# Designing a nanobody against an anti-sigma factor antagonist

The target is an anti-sigma factor antagonist from the Bacteroidota/Chlorobiota group, a type of protein that helps regulate bacterial transcription. The binder is a nanobody of 118 residues.

Target sequence: MINITKESEKNIHIIKVEGDVDAASSIYLDKAISEALSLGQKRVLIDCNQLEYISSAGLGVFMSYIQDFENSDSRFVLFGLSDRVAGVFEILGLDQLLTIVKTKEEALIRVSNEI

Starting nanobody: QVQLQESGGGLVQPGGSLRLSCIASGRTSDISLMGWFRQVPGKERTFVSGIYLPRDRTYYVNSVKGRFTISRDRAKNTVYLQMNSLKPEDTAVYYCAALDEDSTEPYWGQGTQVTVSS

The two are predicted to dock like this:
Amino acid sequence: MINITKESEKNIHIIKVEGDVDAASSIYLDKAISEALSLGQKRVLIDCNQLEYISSAGLGVFMSYIQDFENSDSRFVLFGLSDRVAGVFEILGLDQLLTIVKTKEEALIRVSNEI
Amino acid sequence: QVQLQESGGGLVQPGGSLRLSCIASGRTSDISLMGWFRQVPGKERTFVSGIYLPRDRTYYVNSVKGRFTISRDRAKNTVYLQMNSLKPEDTAVYYCAALDEDSTEPYWGQGTQVTVSS
């Protein structure tokens, strides 16, 4: 089961993902990210603290948007991956193309163009 | 089961070009991600380029952007890596990888050697 919630903090859009992202549920994550882009959000965080599982379909959703965020000059940062889920992101080198940090505090720094 | 077969590796001079092919066979209808990795002896396999097949979205490590192009032929279940402006540091065994949408374990090919030297 997946649950996606959306929050805003000081002009930063936060998408919280809870549960499993698989072939059946990935469309909800896809819609959340595409909506953020269509609304012109420049700073987007993905809160993965409650993300329990992600399949290749879920990884593909993130990959689909890398170039779109680069073209729109937007920042896209993931945080809070468990060790198990982080290992899945290392499959096919995706951890090298996505900005992934451990904590929300680190993510806020990275998305705001600070060190 | 999915089987991956790479071809197109070889010896080339700096500045030259090679085109790698990876043919997928078997149960391929659920493959959603395909890509290329490379490995230098004594080092870990590293990502080069990938393609998300449902949207034909491509991605590259920075060291190959502008020189390498990944593409695919849907009718042949084949992914290509066009490698231009090759440099000695591109020398490696290149592996094709594929991931179906319900699995976190990729399928790997046997690898094809690319050697760039004068």
């Amino acid at each position: 089961m997946i649950n996606i919630t959306k929050e805003s903090e000081k002009n930063i859009h936060i998408i919280k993902v809870e549960g499993d992202v698989d072939a059946a549920s990935s469309i909800y994550l896809d819609k959340a990210i595409s909506e953020a882009l269509s609304l012109g959000q420049k700073r987007v965080l993905i809160d993965c603290n409650q993300l329990e599982y992600i399949s290749s379909a879920g990884l593909g959703v993130f990959m689909s948007y890398i170039q779109d965020f680069e073209n729109s000059d937007s920042r896209f940062v993931l945080f809070g991956l468990s060790d198990r889920v982080a290992g899945v992101f290392e499959i096919l080198g995706l951890d090298q193309l996505l900005t992934i940090v451990k904590t929300k505090e680190e993510a806020l720094i990275r998305v705001s163009n600070e060190i | 089961q999915v089987q991956l077969q790479e071809s197109g590796g070889g010896l080339v001079q700096p500045g030259g070009s090679l085109r790698l092919s990876c043919i997928a066979s078997g149960r391929t209808s659920d493959i959603s991600l395909m890509g290329w990795f490379r490995q230098v002896p004594g080092k870990e396999r590293t990502f080069v380029s990938g393609i998300y097949l449902p949207r034909d979205r491509t991605y590259y490590v920075n060291s190959v952007k502008g020189r390498f192009t990944i593409s695919r032929d849907r009718a042949k279940n084949t992914v290509y890596l066009q490698m231009n402006s090759l440099k000695p540091e591109d020398t490696a065994v290149y592996y094709c990888a594929a991931l179906d949408e319900d699995s976190t374990e990729p399928y790997w090919g046997q690898g094809t050697q690319v050697t760039v030297s004068s």

The site centers on the target's helical stretch from Ser56 to Glu70, where small residues such as Ala57 and Gly60 lie near the bulkier Met63. Val88, Ile91, Leu92 and Leu97 form a hydrophobic surface alongside, while Asp30 and Asp68 supply negative charge. Residues are numbered sequentially along each chain, not by an antibody scheme.

Every structure and binding effect here comes from computational prediction, not measurement. Each variant is compared with the parent sequence, meaning the best design up to that point.

## CDR2 and its neighboring loops

The first variant pairs Y52F with R55K in CDR2, with no predicted effect on binding. The binder's Tyr52 rests on target Gly60, and phenylalanine keeps that contact while also reaching Ala57. Lysine preserves arginine's salt bridge to target Asp30. The essential chemistry seems unchanged, and the parent sequence stays.

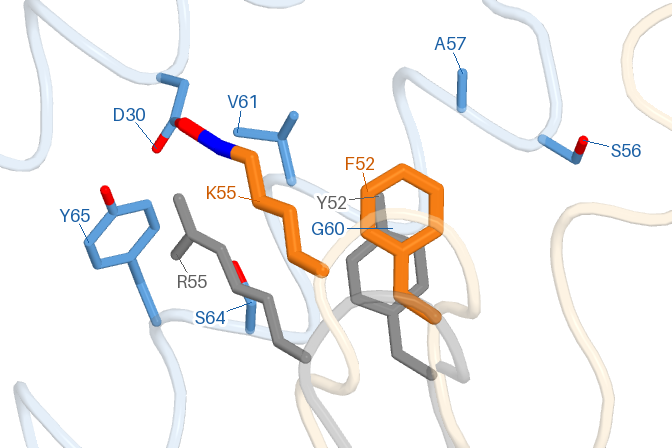
Y52F and R55K near target Asp30, Ala57 and Gly60, with old side chains in gray, new ones in orange and target residues in blue. Each close-up shows one of several predicted models, with close polar atoms joined by dashes; the text goes by what most predictions agree on, which may be fewer bonds.

Y52V with Y59L yields a binder predicted to grip the target about as firmly as the parent sequence does. The binder's Val52 still covers target Gly60 and adds Met63. Its Leu59 keeps tyrosine's contact with target Met63 but trades Leu97 for Ile66. Smaller hydrophobic groups can apparently replace both rings, though without a gain worth keeping.

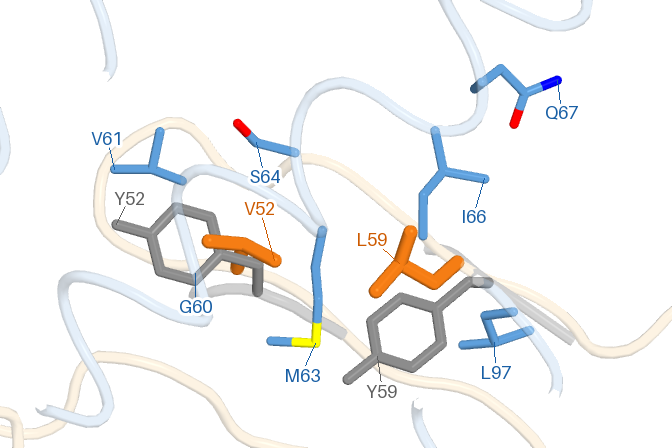
Y59L and Y52V beside target Gly60, Met63, Ile66 and Leu97.

When the binder takes S32Y and A97E, its predicted affinity falls. In the parent sequence, Ser32 of CDR1 hydrogen-bonds to target Ser56, while Ala97 of CDR3 makes no steady contact. The variant cannot be placed reliably, so its contacts are unknown. Tyrosine may crowd the serine's spot, or glutamate may disturb the base of CDR3. Neither is kept.

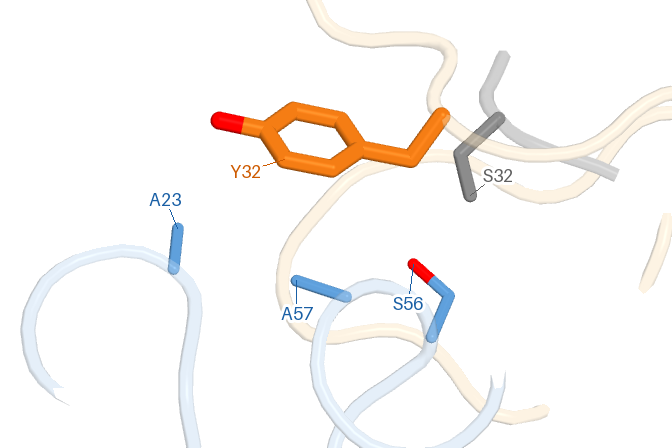
S32Y near target Ala23, Ser56 and Ala57.

Taken as a pair, S32T and R57V appear binding-neutral in the prediction. Threonine retains a small hydroxyl side chain and the hydrogen bond to target Ser56. The binder's Val57 still lies against target Ser64 but loses arginine's salt bridge to Asp68, suggesting that this bridge is dispensable here. The parent sequence is unchanged.

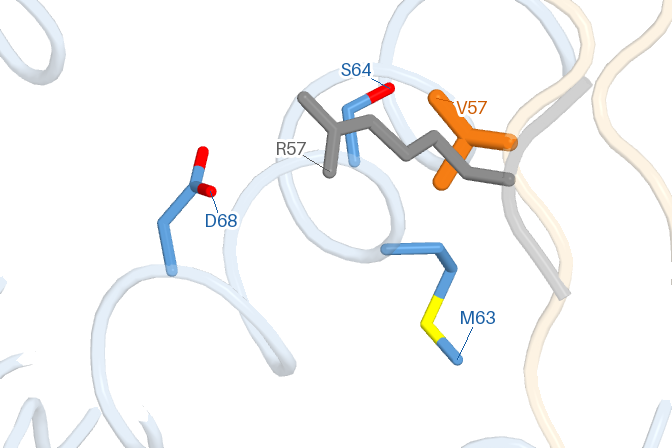
R57V beside target Met63, Ser64 and Asp68.

## CDR3, CDR2 and the start of the target helix

The affinity of the E101T and T104Q variant is estimated to be close to that of the parent sequence. Like glutamate, the binder's Thr101 touches target Ala23 and uses its backbone to hydrogen-bond to Ser55 and Ser56, which may explain why the side chain can change. The binder's Gln104 keeps threonine's contact with target Val88, adds Tyr53 and bonds to the backbone of Ile54. These additions bring no clear benefit, and the swaps are dropped.

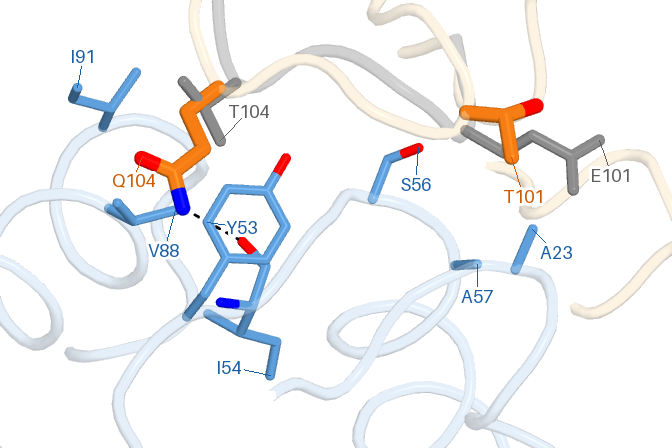
E101T and T104Q among target Ala23, Tyr53, Ile54, Ser56 and Val88.

For R55K with R57P, the predicted effect is unfavorable. The two binder arginines pair with target Asp30 and Asp68 in the parent sequence, but this variant has no dependable binding mode. Since Lys55 and Val57 were each tolerated earlier, proline is the likelier cause: it restricts the backbone and could reshape CDR2. The pair is discarded.

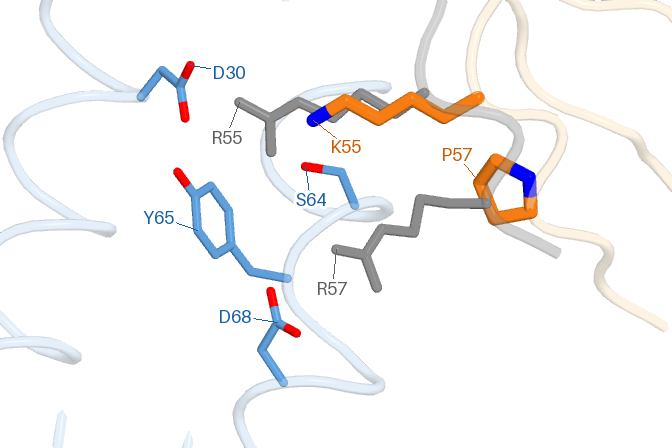
R57P and R55K near target Asp30, Ser64, Tyr65 and Asp68.

Combining Y52F, Y59E and E101Q yields a binder expected to grip less firmly than the parent sequence. The replaced residues touch target Gly60, Met63 with Leu97, and Ala23, respectively. Phe52 was tolerated before, and glutamine resembles glutamate in shape. Losing the binder's Tyr59 ring may be costly in this setting, but with no trustworthy structure the cause is unresolved. The parent sequence stays.

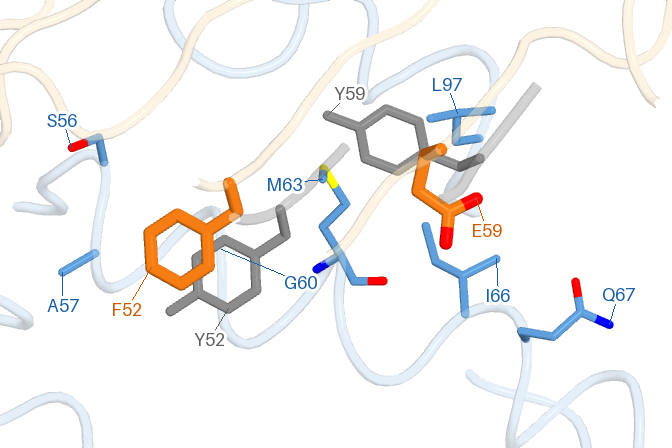
Y59E and Y52F near target Gly60, Met63, Ile66 and Leu97.

With L33I and Y52R, the binder's computed affinity falls. Its original Leu33 contacts target Leu92 and its Tyr52 covers Gly60, while the variant's position is uncertain. Isoleucine remains hydrophobic, whereas arginine brings a long, charged chain to an uncharged patch. That mismatch is a plausible explanation, though not an isolated one, and the variant is set aside.

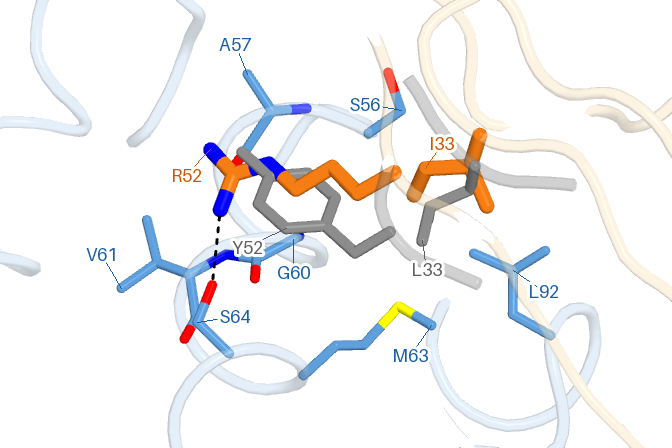
Y52R and L33I near target Gly60, Val61, Met63 and Leu92.

Together, R55T and E101I appear to disfavor binding in the model, which finds no convincing arrangement for the complex. Threonine cannot reproduce the salt bridge from the binder's Arg55 to target Asp30. Isoleucine might also disturb the backbone bonds from the binder's position 101 to target Ser55 and Ser56, although the similarly branched threonine preserved them. Neither swap carries forward.

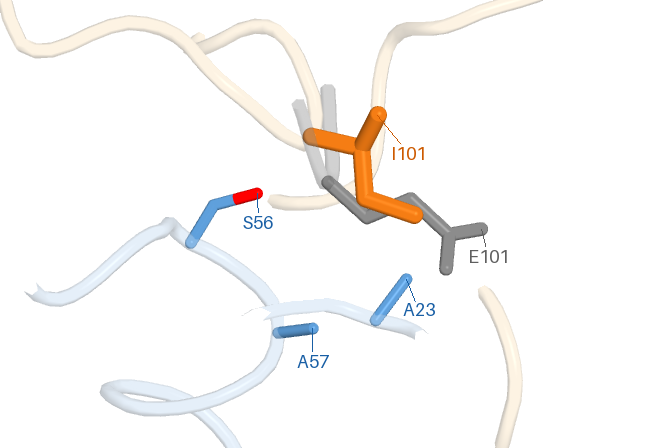
E101I beside target Ala23, Ser56 and Ala57.

For the Y52N, D100S and E101K variant, estimated affinity is lower than that of the parent sequence. Asparagine puts a small polar group where a ring covered target Gly60. The other swaps remove negative charge from CDR3 and add a positive one, just where its backbone bonds to target Ser55 and Ser56. No reliable structure emerges to separate these effects, and all three are dropped.

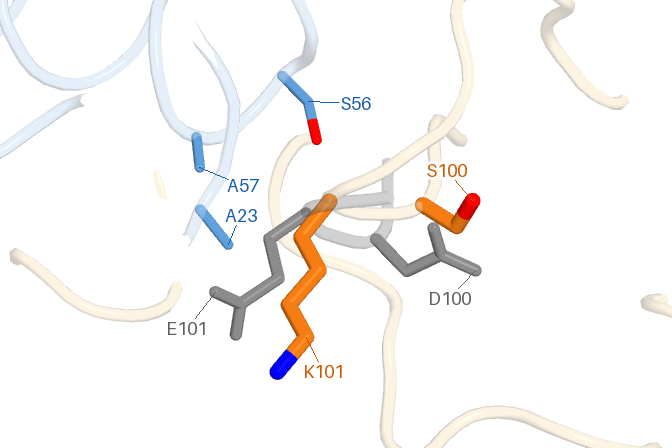
E101K and D100S near target Ala23, Ser56 and Ala57.

## The surfaces around Leu92 and Met63

The predicted effect of Y52F, L99F and E101Q is favorable. The binder's Phe52 spans target Ala57 and Gly60, and Phe99 takes over leucine's contacts with target Ser56 and Leu92. Its Gln101 keeps the contacts with target Ala23 and Ser55, but exchanges the bond to Ser56 for a backbone-to-backbone bond with Ala57.

Nearby, the binder's Ser103 pairs with the backbone of target Ser56. Its Asp102 bonds to the backbone of target Ala23, though it also approaches the like-charged Asp22. Some hydrophobic contacts from the binder's Phe37, Phe47 and Pro106 are lost. A larger ring and a better-seated CDR3 may outweigh those losses, but no swap can claim the gain alone. This variant becomes the parent sequence.

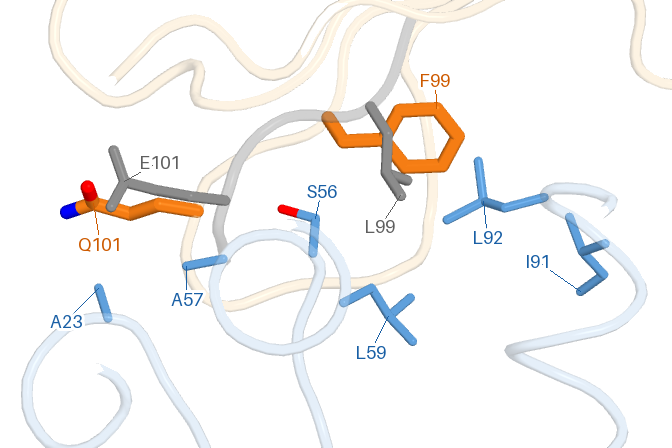
E101Q and L99F among target Ala23, Ser56, Ala57, Ile91 and Leu92.

R55Y with F99Q yields a binder predicted to grip far less firmly, with no well-defined placement. In the new parent sequence, Arg55 bridges to target Asp30, touches Ser64 and hydrogen-bonds to Tyr65. Tyrosine removes that positive charge, while glutamine replaces the ring against target Leu92 with a polar amide. Either mismatch could be costly, and neither swap is kept.

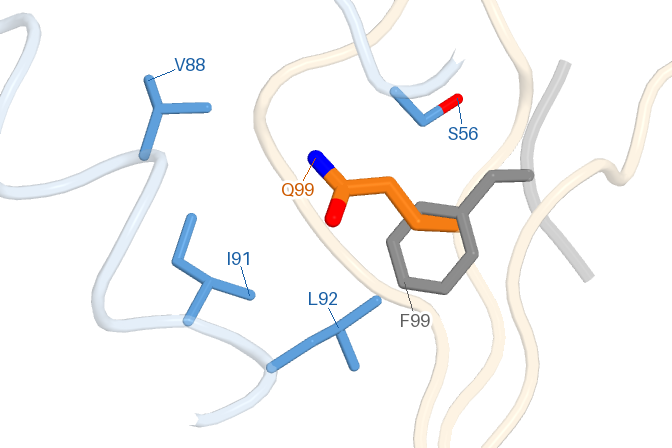
F99Q near target Ser56, Val88, Ile91 and Leu92.

When L33R, R55E and Y59D enter the binder, its predicted affinity falls steeply. The binder's Leu33 had touched target Met63 and Leu92, and its Tyr59 had touched Met63, Leu94 and Leu97. Both become charged, while the binder's position 55 now carries the same charge as target Asp30. Repulsion and poor hydrophobic packing are plausible causes, though the variant's structure is too uncertain to show either. It is discarded.

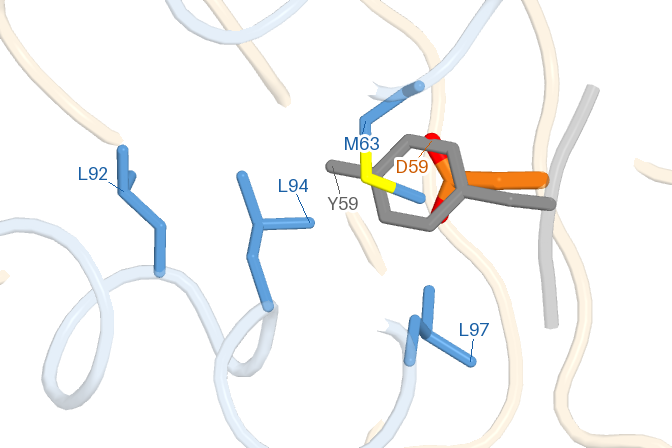
Y59D near target Met63, Leu92, Leu94 and Leu97.

As a set, R55K, Y59E and S103T appear to favor binding in the prediction. The binder's Lys55 retains arginine's contacts and adds a hydrogen bond to target Ser64. Its Glu59 gives up target Leu94 and Leu97, lying instead along Met63, Ile66 and Gln67 and hydrogen-bonding to Gln67. Its Thr103 keeps the backbone pairing with target Ser56.

Elsewhere, the binder's Leu33 gains target Ser56 and Gly60, its Phe37 regains Leu92, and its Asp102 is no longer close to target Asp22. Y59E appeared earlier in a variant predicted to be weaker, so its value may depend on the surrounding residues. All three swaps join the parent sequence.

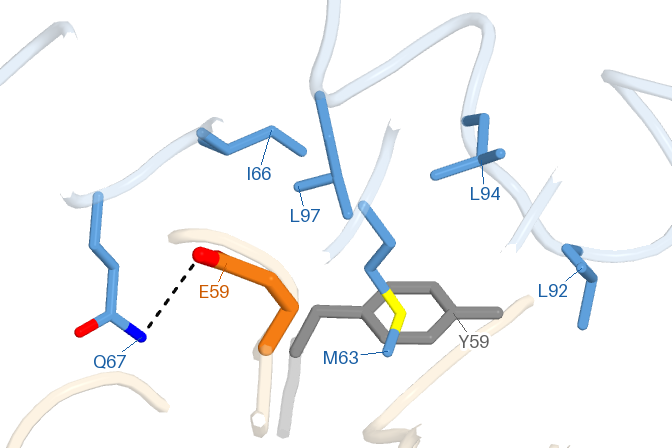
Y59E among target Met63, Ile66, Gln67, Leu94 and Leu97.

## Across the three binding loops

The F99I, D100L and T104G variant's affinity is estimated to be far below that of the parent sequence. There, the binder's Phe99 covers target Ser56, Ile91 and Leu92, Asp100 bonds to Ser56 through its backbone, and Thr104 touches Val88. The swaps remove a ring and a charge and introduce a flexible glycine. They may unsettle CDR3, though the model offers no firm geometry to confirm this. None is retained.

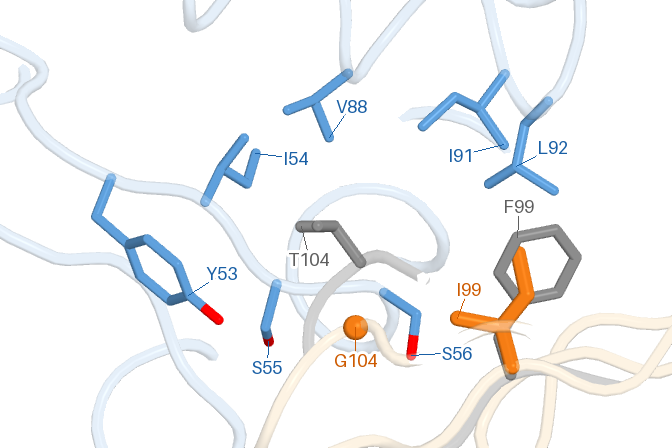
F99I and T104G near target Ser56, Val88, Ile91 and Leu92, with the variant laid onto the earlier design's pose.

For I51T, F52I and P106R, the predicted effect is strongly unfavorable, and the binding mode is unresolved. In the parent sequence, Ile51 only grazes target Met63, Phe52 rests on Gly60 and Val61, and Pro106 touches Ile91. Valine was tolerated at the binder's position 52, so losing the ring is not a sufficient explanation. Threonine may weaken the support beneath CDR2, or arginine may suit target Ile91 poorly. The parent sequence stays.

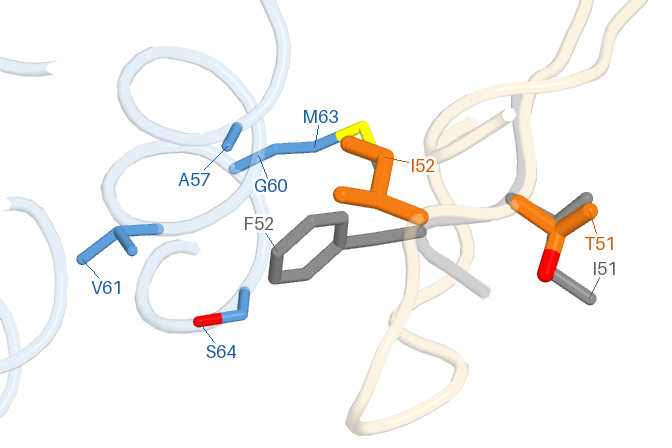
F52I and I51T near target Gly60, Val61 and Met63, with the variant laid onto the earlier design's pose.

S32G, T58I and E59R yield a binder expected to grip far less firmly. Here the nanobody shifts on the target. Its Arg59 bridges to target Asp30 and lies over Gly60, Val61 and Ser64, away from glutamate's place by Gln67. The binder's Gly32 still bonds to target Ser56, through its backbone, but position 58 loses its backbone bond to Gln67, and Leu33 loses Ser56, Gly60 and Met63. The new salt bridge apparently cannot repay the lost packing, and the swaps are dropped.

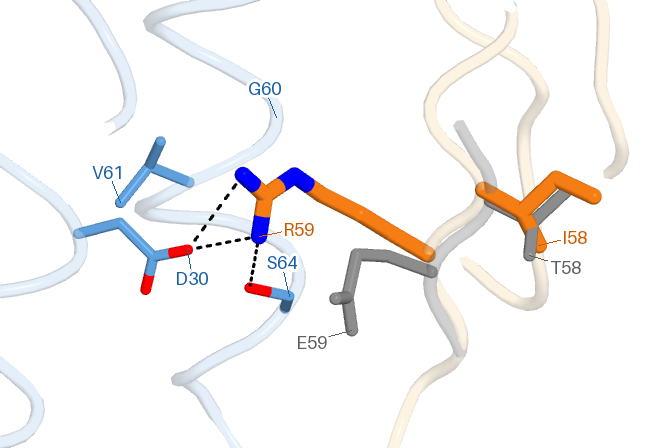
E59R and T58I near target Asp30, Gly60, Val61 and Ser64, with the old binder laid onto the new pose.

With L33I and R57K, the binder's predicted affinity rises. Its Ile33 keeps target Ser56, Gly60 and Leu92 but releases Met63. Its Lys57 retains the contact with target Ser64 and the bridge to Asp68, losing arginine's bond to the Ser64 backbone. The binder's Ser32 gains target Ala57, while some contacts from its Phe37, Thr58 and Asp102 disappear. These changes do not clearly explain the improvement. Both swaps are kept.

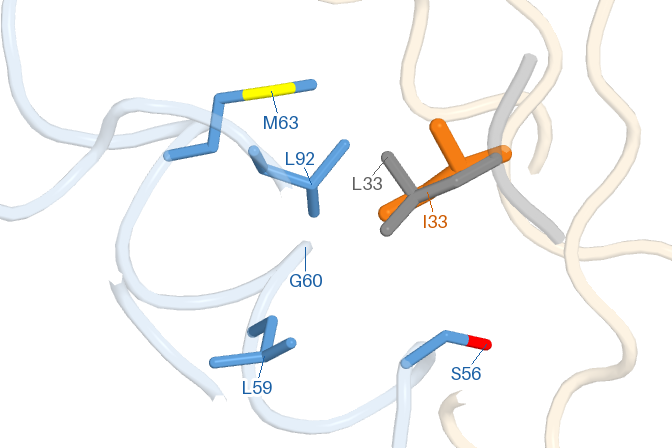
L33I among target Ser56, Leu59, Gly60, Met63 and Leu92.

## What the target wants at its interface

That last variant is the best overall, with a confidently modeled interface and predicted binding far better than the starting design's. It carries L33I, Y52F, R55K, R57K, Y59E, L99F, E101Q and S103T.

Final nanobody: QVQLQESGGGLVQPGGSLRLSCIASGRTSDISIMGWFRQVPGKERTFVSGIFLPKDKTEYVNSVKGRFTISRDRAKNTVYLQMNSLKPEDTAVYYCAAFDQDTTEPYWGQGTQVTVSS

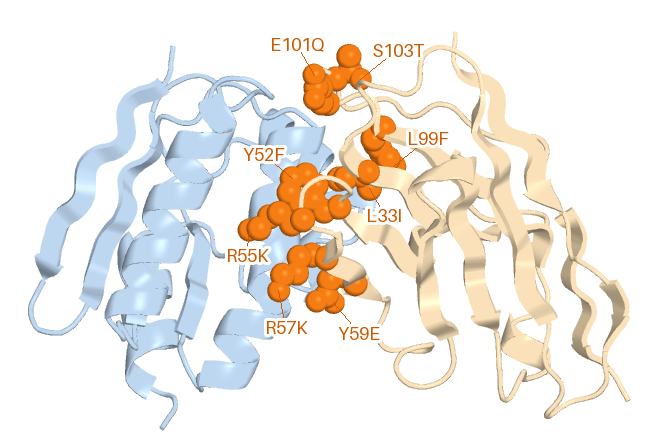
The final complex, with the target in pale blue, the binder in pale orange and side chains that differ from the start as orange spheres.

The predictions favor a hydrophobic center. The binder's Ile33 and Phe52 cover the small target residues around Gly60, while Phe99 and the framework's Phe37 and Phe47 meet target Ile91 and Leu92. Around target Ser56, they favor a small hydroxyl side chain at binder position 32 and a CDR3 backbone able to hydrogen-bond from positions 100 to 103. Glutamine, glutamate and threonine all fit position 101.

At the edge, they favor lysine or arginine at binder position 55, facing target Asp30. Lysine at position 57 suits target Asp68, although that bridge seems optional. Position 59 accepts tyrosine or leucine against target Met63 or, with suitable neighbors, glutamate reaching Gln67.

The modeled results argue against charged or strongly polar residues at binder positions 33, 52 and 99, loss of positive charge at 55, proline at 57 and arginine at 59. Since every variant combines swaps, these remain inferences about each position, and the best supported choice is the final combination as a whole.